Side-chain swaps in a nanobody against L-2-amino-thiazoline-4-carboxylic acid hydrolase

The target is an archaeal L-2-amino-thiazoline-4-carboxylic acid hydrolase: MTDLTDGERAEYFRRSYTAVDGLWFMKVEEMRGFEEALEADRRVWSVLPKIQARTLRTMLKADEGIEGLARCISAKHSAEGFDFEAEMDEDGRLLRLIISKCPWHELLVRSGREPLSERVGTTICNAEYAAWAAEFEGGDLKISFSLKSQICKGDQVCTFCFEESEAPRDP

The starting nanobody, numbered sequentially along its chain, is: EVQLVESGGGLVQPGGSLTLSCAASGFTVSSYYMAWYRQAPGKKRELVAFIHQNGSTYYMDSVKGRFTISRDNAKNSVYLQMNSLRAEDTAVYYCAALDIADFEASWGQGTLVTVSS

Co-folded model of the target and the binder:
Amino acid sequence: MTDLTDGERAEYFRRSYTAVDGLWFMKVEEMRGFEEALEADRRVWSVLPKIQARTLRTMLKADEGIEGLARCISAKHSAEGFDFEAEMDEDGRLLRLIISKCPWHELLVRSGREPLSERVGTTICNAEYAAWAAEFEGGDLKISFSLKSQICKGDQVCTFCFEESEAPRDP
Amino acid sequence: EVQLVESGGGLVQPGGSLTLSCAASGFTVSSYYMAWYRQAPGKKRELVAFIHQNGSTYYMDSVKGRFTISRDNAKNSVYLQMNSLRAEDTAVYYCAALDIADFEASWGQGTLVTVSS
Repeated sequence: MTDLTDGERAEYFRRSYTAVDGLWFMKVEEMRGFEEALEADRRVWSVLPKIQARTLRTMLKADEGIEGLARCISAKHSAEGFDFEAEMDEDGRLLRLIISKCPWHELLVRSGREPLSERVGTTICNAEYAAWAAEFEGGDLKISFSLKSQICKGDQVCTFCFEESEAPRDP
Repeated sequence: EVQLVESGGGLVQPGGSLTLSCAASGFTVSSYYMAWYRQAPGKKRELVAFIHQNGSTYYMDSVKGRFTISRDNAKNSVYLQMNSLRAEDTAVYYCAALDIADFEASWGQGTLVTVSS
């Protein structure tokens, strides 16, 4: 009987996860063209963070707000093989995610599709990380997302900023 | 064993035409995503065009309407027809093959295209 270790099982699924997403993109591109493939991918990544965040919030017993976001998004990036650092300001209202190795960008480089990385990265990362932020909002709590730098645009690192604030209301 | 050999580069005047060829061995071109890239001095390598396994094509905006990628399965070759050439098209042109089973690209040695008056 051959059972995979937990580490081998994790690697199997990580590779499969990346491959399935990449193959769907390329097959839609083959059938309908690059622009339609990118739009379909954007729609997937506008929803997938909801699934991932809910799963991780349950696993980690994480609450809404920037602290819960930091825990869950760090776990997601670790599980997916990113090299990154997560920094919180003293007030606990600003999270900076600094990515030095992005598996998705590396896949584009390895596959010879790096010239598409700016289009794909800008489109997908904006949708994905805005959706991540939204999953940790609640009540009066709002979390805004901004991109400060991106590897796929030629920068040395990706810098993603999440800022917690209260939703506007009558004073 | 995968080999890609580009040919057909040279010196051409603005407004001229040139056909690049990429002869493949060690694999069947119709089973791969095939592409042309170019790299101008001091610039990053950029995609020009690619052709999918089913024969559909994609072009970067800068070359749309001027360049045509095509495939000849009998000769196991891929071509780039370049028309209405401009000075900014000057670059080393590379043929690439992507094996989608492992998401790895193989590259040719390149062929130089110089567009100048």

All structures and binding outcomes here are computed predictions, not measurements.

In the first trial, Y58→H in CDR2 renders the binder neither more nor less potent in predicted binding. Tyrosine rests against the target's F34, which histidine only grazes, and the binder's Y33 shifts its hydrogen bond from the target's M26 backbone to R113. A smaller ring seems tolerable, but the starting design remains the parent sequence.

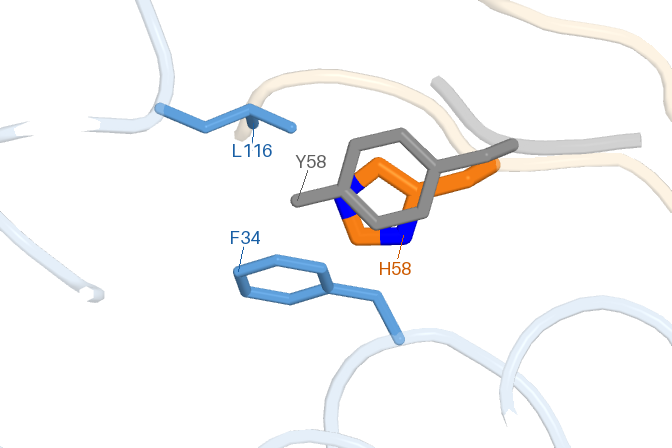
Y58→H beside target F34 and L116, with the old side chain gray, the new one orange and target residues blue. Throughout, dashed lines are the polar contacts of just the one model drawn; a bond that most other predictions lack is treated as absent in the text.

I100→K in CDR3, compared with the parent sequence, is predicted to reduce affinity. Isoleucine lies against the target's L23 and M26, whereas the lysine variant cannot be placed reliably. A charge is probably unwelcome on this greasy stretch of helix, and the swap is dropped.

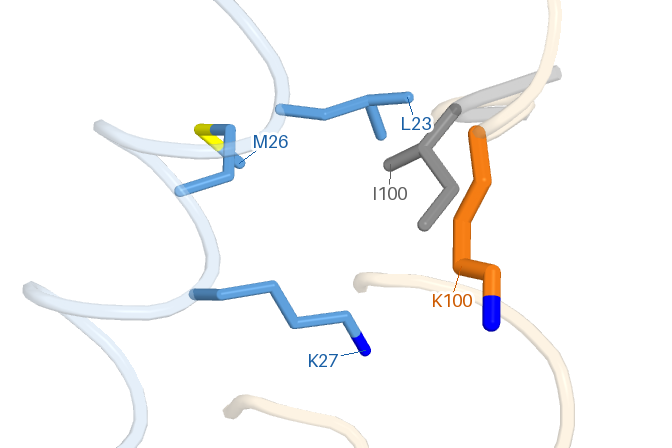
I100→K beside target L23, M26 and K27.

For this binder, E104→W in CDR3 is expected to hinder binding severely. Glutamate lies along the target's R110 and forms a salt bridge with it; with tryptophan, no convincing complex emerges. Lost charge pairing and added bulk may both contribute, and E104 stays.

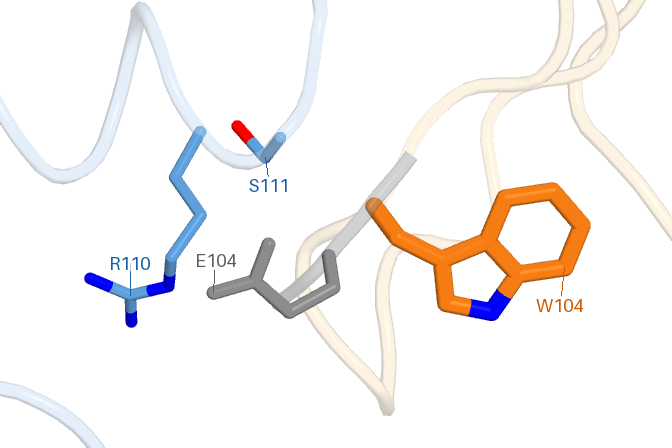
E104→W beside target R110 and S111.

The I100→L variant is predicted to bind better. Leucine meets the same target residues as isoleucine, L23 and M26, so the contacts alone do not explain the gain. Moving the branch farther from the backbone may let an equally hydrophobic side chain settle more comfortably. L100 joins the parent sequence.

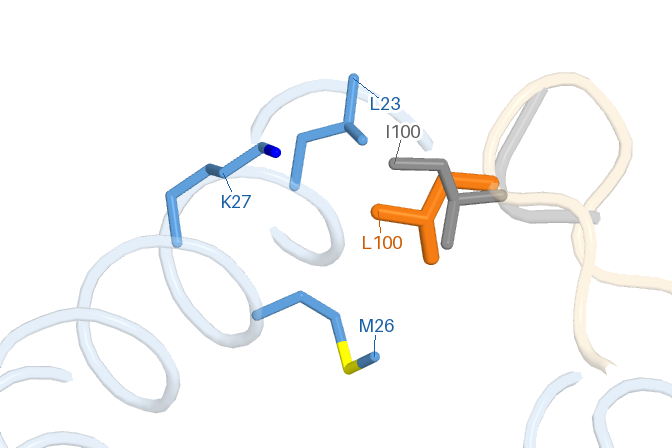
I100→L beside target L23, M26 and K27.

Carrying A105→G in CDR3, the nanobody is expected to be a much weaker binder than the parent sequence. Alanine touches the target's S111 and makes a main-chain hydrogen bond to its R110, while the glycine variant has no dependable placement. Glycine could make that same bond, so the likelier costs are the missing methyl and a floppier loop. A105 is kept.

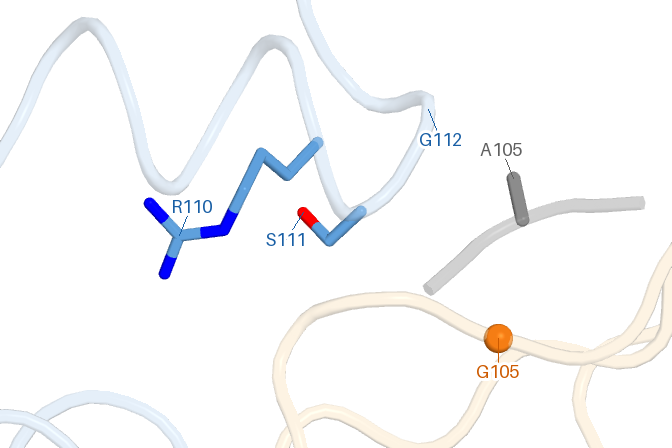
A105→G beside target R110, S111 and G112.

V29→I in CDR1 renders the binder more potent in the prediction. Neither side chain touches the target consistently, and the binder's Q53 actually loses its hydrogen bond to target K27. The contacts offer no explanation, though the extra carbon might help seat the loop from within. I29 is carried forward.

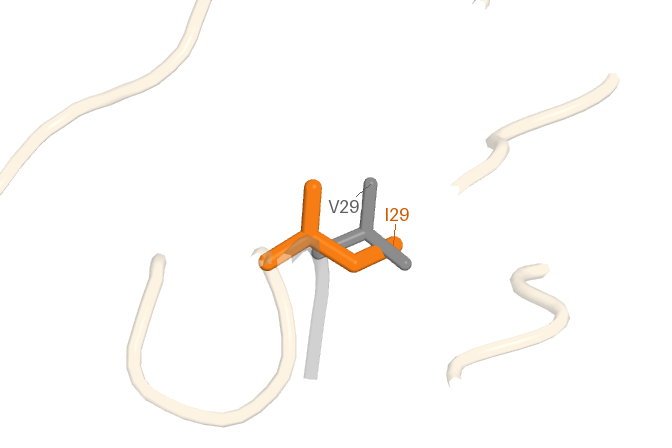
V29→I, with no target residue near enough to draw.

S56→M in CDR2, compared with the parent sequence, is predicted to enhance affinity. Serine hydrogen-bonds to the backbone of target E30; methionine gives that up and stretches across E30, R32 and G33, where the helix ends. The binder's Q53 also settles against target E30, while its L98 leaves target M26. Broader packing plausibly outweighs the lost bond, and M56 enters the parent sequence.

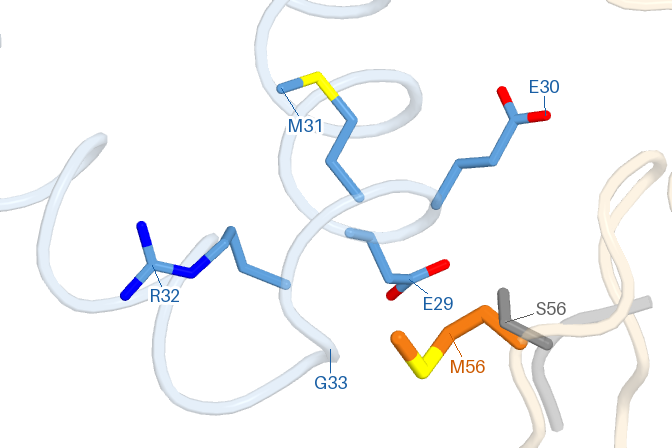
S56→M beside target residues E29 through G33.

For this binder, F50→M in CDR2 greatly hinders modelled binding. The phenyl ring presses on the target's E29, but methionine only brushes E29 and R113. Nearby, binder Y33 trades its hydrogen bond to target R113 for one to the M26 backbone, binder H52 loses its bond to target E29, and binder Q53 comes off target E30. The rigid ring may brace this whole cluster, and F50 stays.

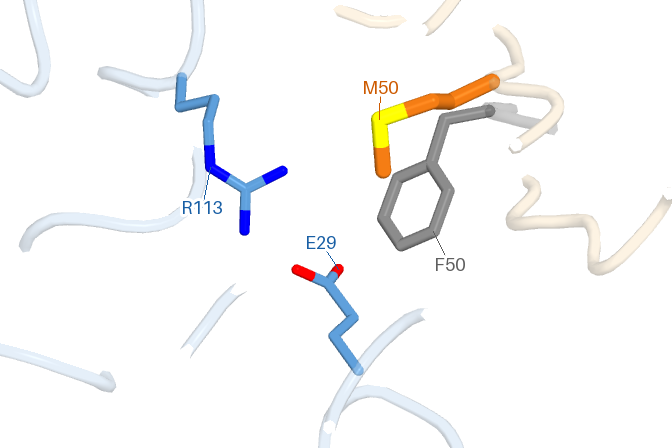
F50→M beside target E29 and R113.

The Y58→I variant is predicted to bind far worse. In the current parent sequence, tyrosine spans the target's F34 and L116; with isoleucine, the complex is too uncertain to read. Since histidine was tolerated earlier, a flat ring may matter more here than hydrophobicity alone. The swap is discarded.

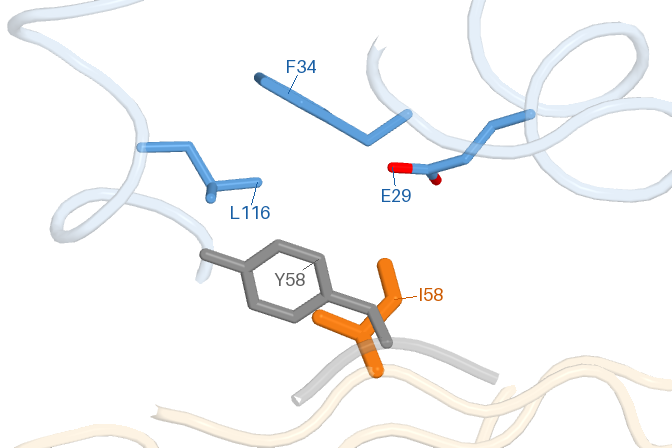
Y58→I beside target E29, F34 and L116.

Carrying M56→Y, the nanobody is expected to bind more weakly than the parent sequence. Tyrosine keeps contact with the target's G33 and adds a hydrogen bond to its F34 backbone, but lets go of E30 and R32. Binder Q53 also parts from target E30. A flexible chain seems to follow this helix end better than a stiff ring, and M56 remains.

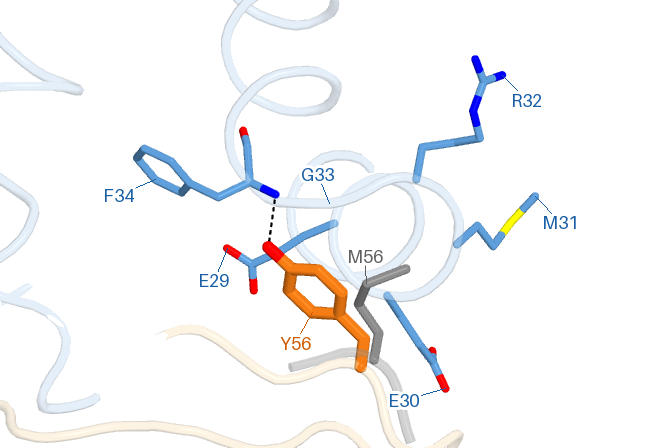
M56→Y beside target residues E29 through F34.

H52→Y in CDR2 renders the binder far less potent in predicted binding. Both rings hydrogen-bond to the target's E29 and lie against E29 and E30, so the visible differences are among their neighbours. Binder Y33 exchanges its bond to target R113 for bonds to E30 and the M26 backbone. Binder Q53 leaves target E30 to bond with K27, and binder F50 lifts off target E29. The larger ring probably crowds the cluster, at a cost the new hydrogen bonds do not repay. H52 is retained.

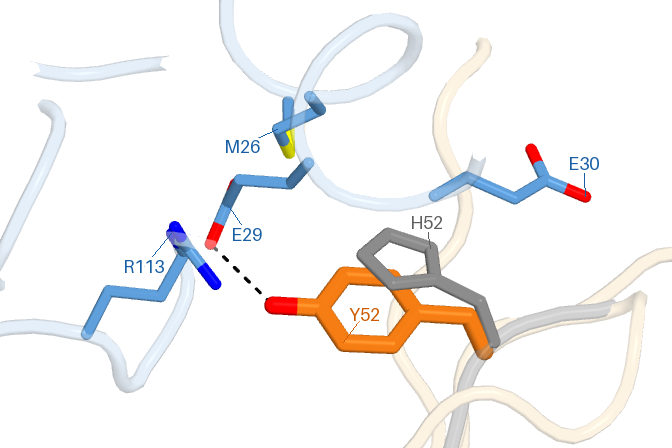
H52→Y beside target M26, E29, E30 and R113.

Y58→V, compared with the parent sequence, is predicted to reduce affinity sharply. The ring covering the target's F34 and L116 is gone, and no trustworthy binding arrangement remains. Like isoleucine, valine is branched close to the backbone and presumably lacks the reach and flat face this position needs. Y58 stays.

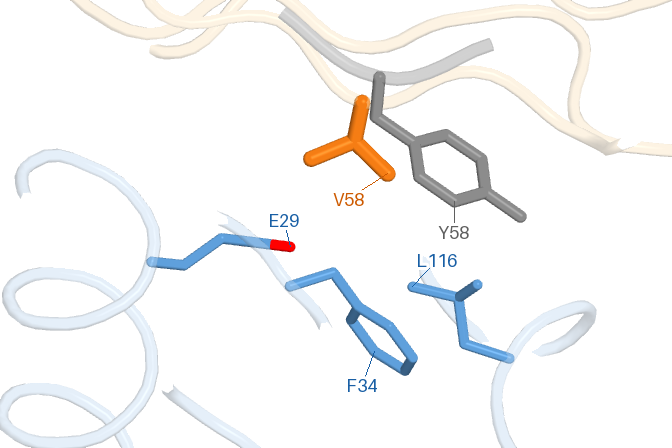
Y58→V beside target E29, F34 and L116.

For this binder, E104→H is computed to hinder binding. Glutamate's salt bridge and close packing with the target's R110 give way to a glancing touch. The penalty is milder than with tryptophan, but both results suggest that the negative charge matters. The parent sequence is unchanged.

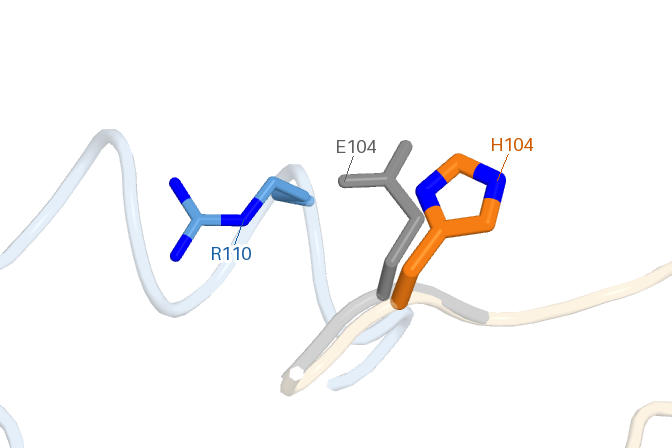
E104→H beside target R110.

The F103→P variant, altered in CDR3, is predicted to bind much worse. Phenylalanine nestles among the target's G22, L23 and L107, and its backbone hydrogen-bonds to that of target S111. The proline variant finds no well-defined position on the target. Proline lacks both the aromatic ring and a backbone NH, and it restricts the loop, so this trial cannot separate those costs. F103 is kept.

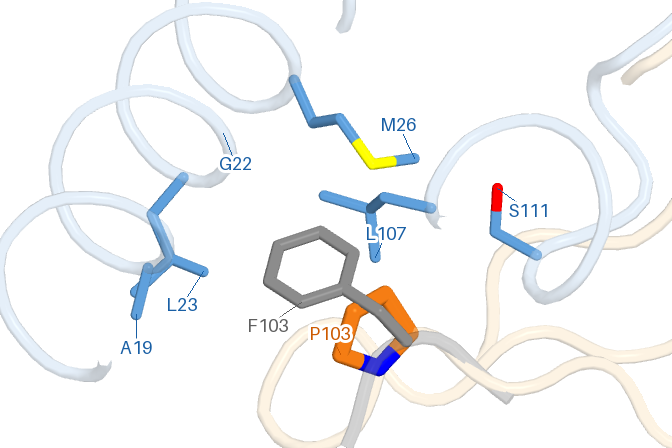
F103→P beside target A19, G22, L23, M26, L107 and S111.

Carrying D102→E in CDR3, the nanobody is expected to be a far weaker binder than the parent sequence. Aspartate scarcely reaches the target's R110, while glutamate hydrogen-bonds to it through its own backbone, and binder L98 regains target M26. However, binder F103 loses its main-chain bond to target S111, and binder M56 slips off target E30. Even with the charge conserved, the longer side chain may shift the loop out of register. D102 remains.

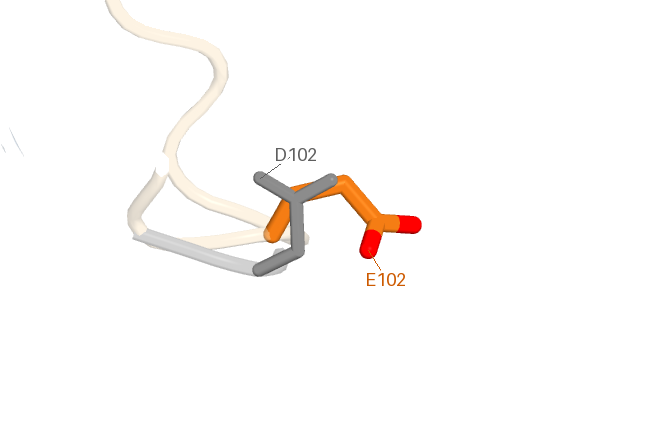
D102→E, with no target residue drawn.

T57→A in CDR2 renders the binder much less potent in the prediction. Neither residue makes lasting contact with the target, yet binder Y33 loses its bond to target R113, and binder F50 and H52 lose, respectively, their packing and hydrogen bond with target E29. A new bond from Y33 to target E30 and contact between binder L98 and target M26 apparently do not compensate. Threonine favors β-strands and may hold this part of CDR2 in shape. The swap is not kept.

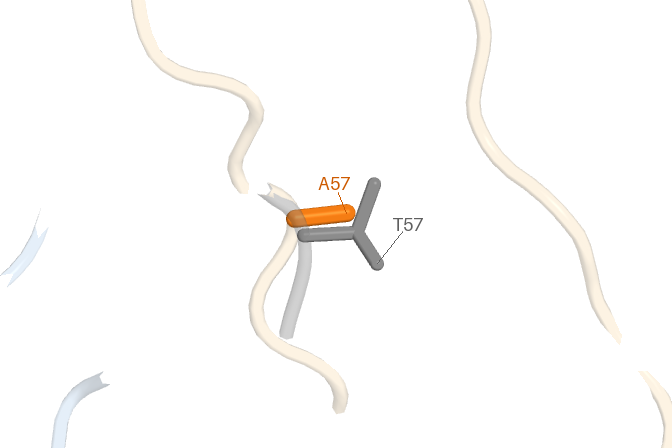
T57→A, with no target residue near enough to draw.

The best design carries V29→I, S56→M and I100→L, and is predicted to bind far better than the starting nanobody, with a confidently modelled interface: EVQLVESGGGLVQPGGSLTLSCAASGFTISSYYMAWYRQAPGKKRELVAFIHQNGMTYYMDSVKGRFTISRDNAKNSVYLQMNSLRAEDTAVYYCAALDLADFEASWGQGTLVTVSS

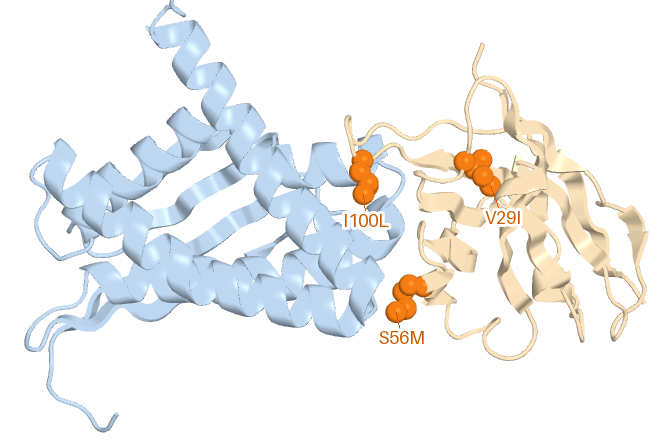
The final complex, with the target pale blue, the binder pale orange and the side chains from V29→I, S56→M and I100→L as orange spheres.

The predictions favor a binder whose CDR3 covers the target's hydrophobic patch around L23, M26 and L107, with leucine at 100 and phenylalanine at 103. They favor an acid at binder position 104 opposite target R110, and alanine at 105, with the loop's backbone bonded to that of target R110 and S111. In CDR2, F50 and the compact H52 suit target E29 and E30, flexible methionine at 56 suits the helix end, and a ring at 58 suits target F34 and L116. The binder's Y33, Y37, L47 and W107 also line the interface, though no swap tests them.

The predictions disfavor lysine at binder position 100, proline at 103, neutral rings at 104, glycine at 105, methionine at 50, tyrosine at 52 or 56, and β-branched side chains at 58. They also favor keeping T57 and D102 and placing isoleucine at 29, three binder positions that hardly meet the target but may shape the loops that do.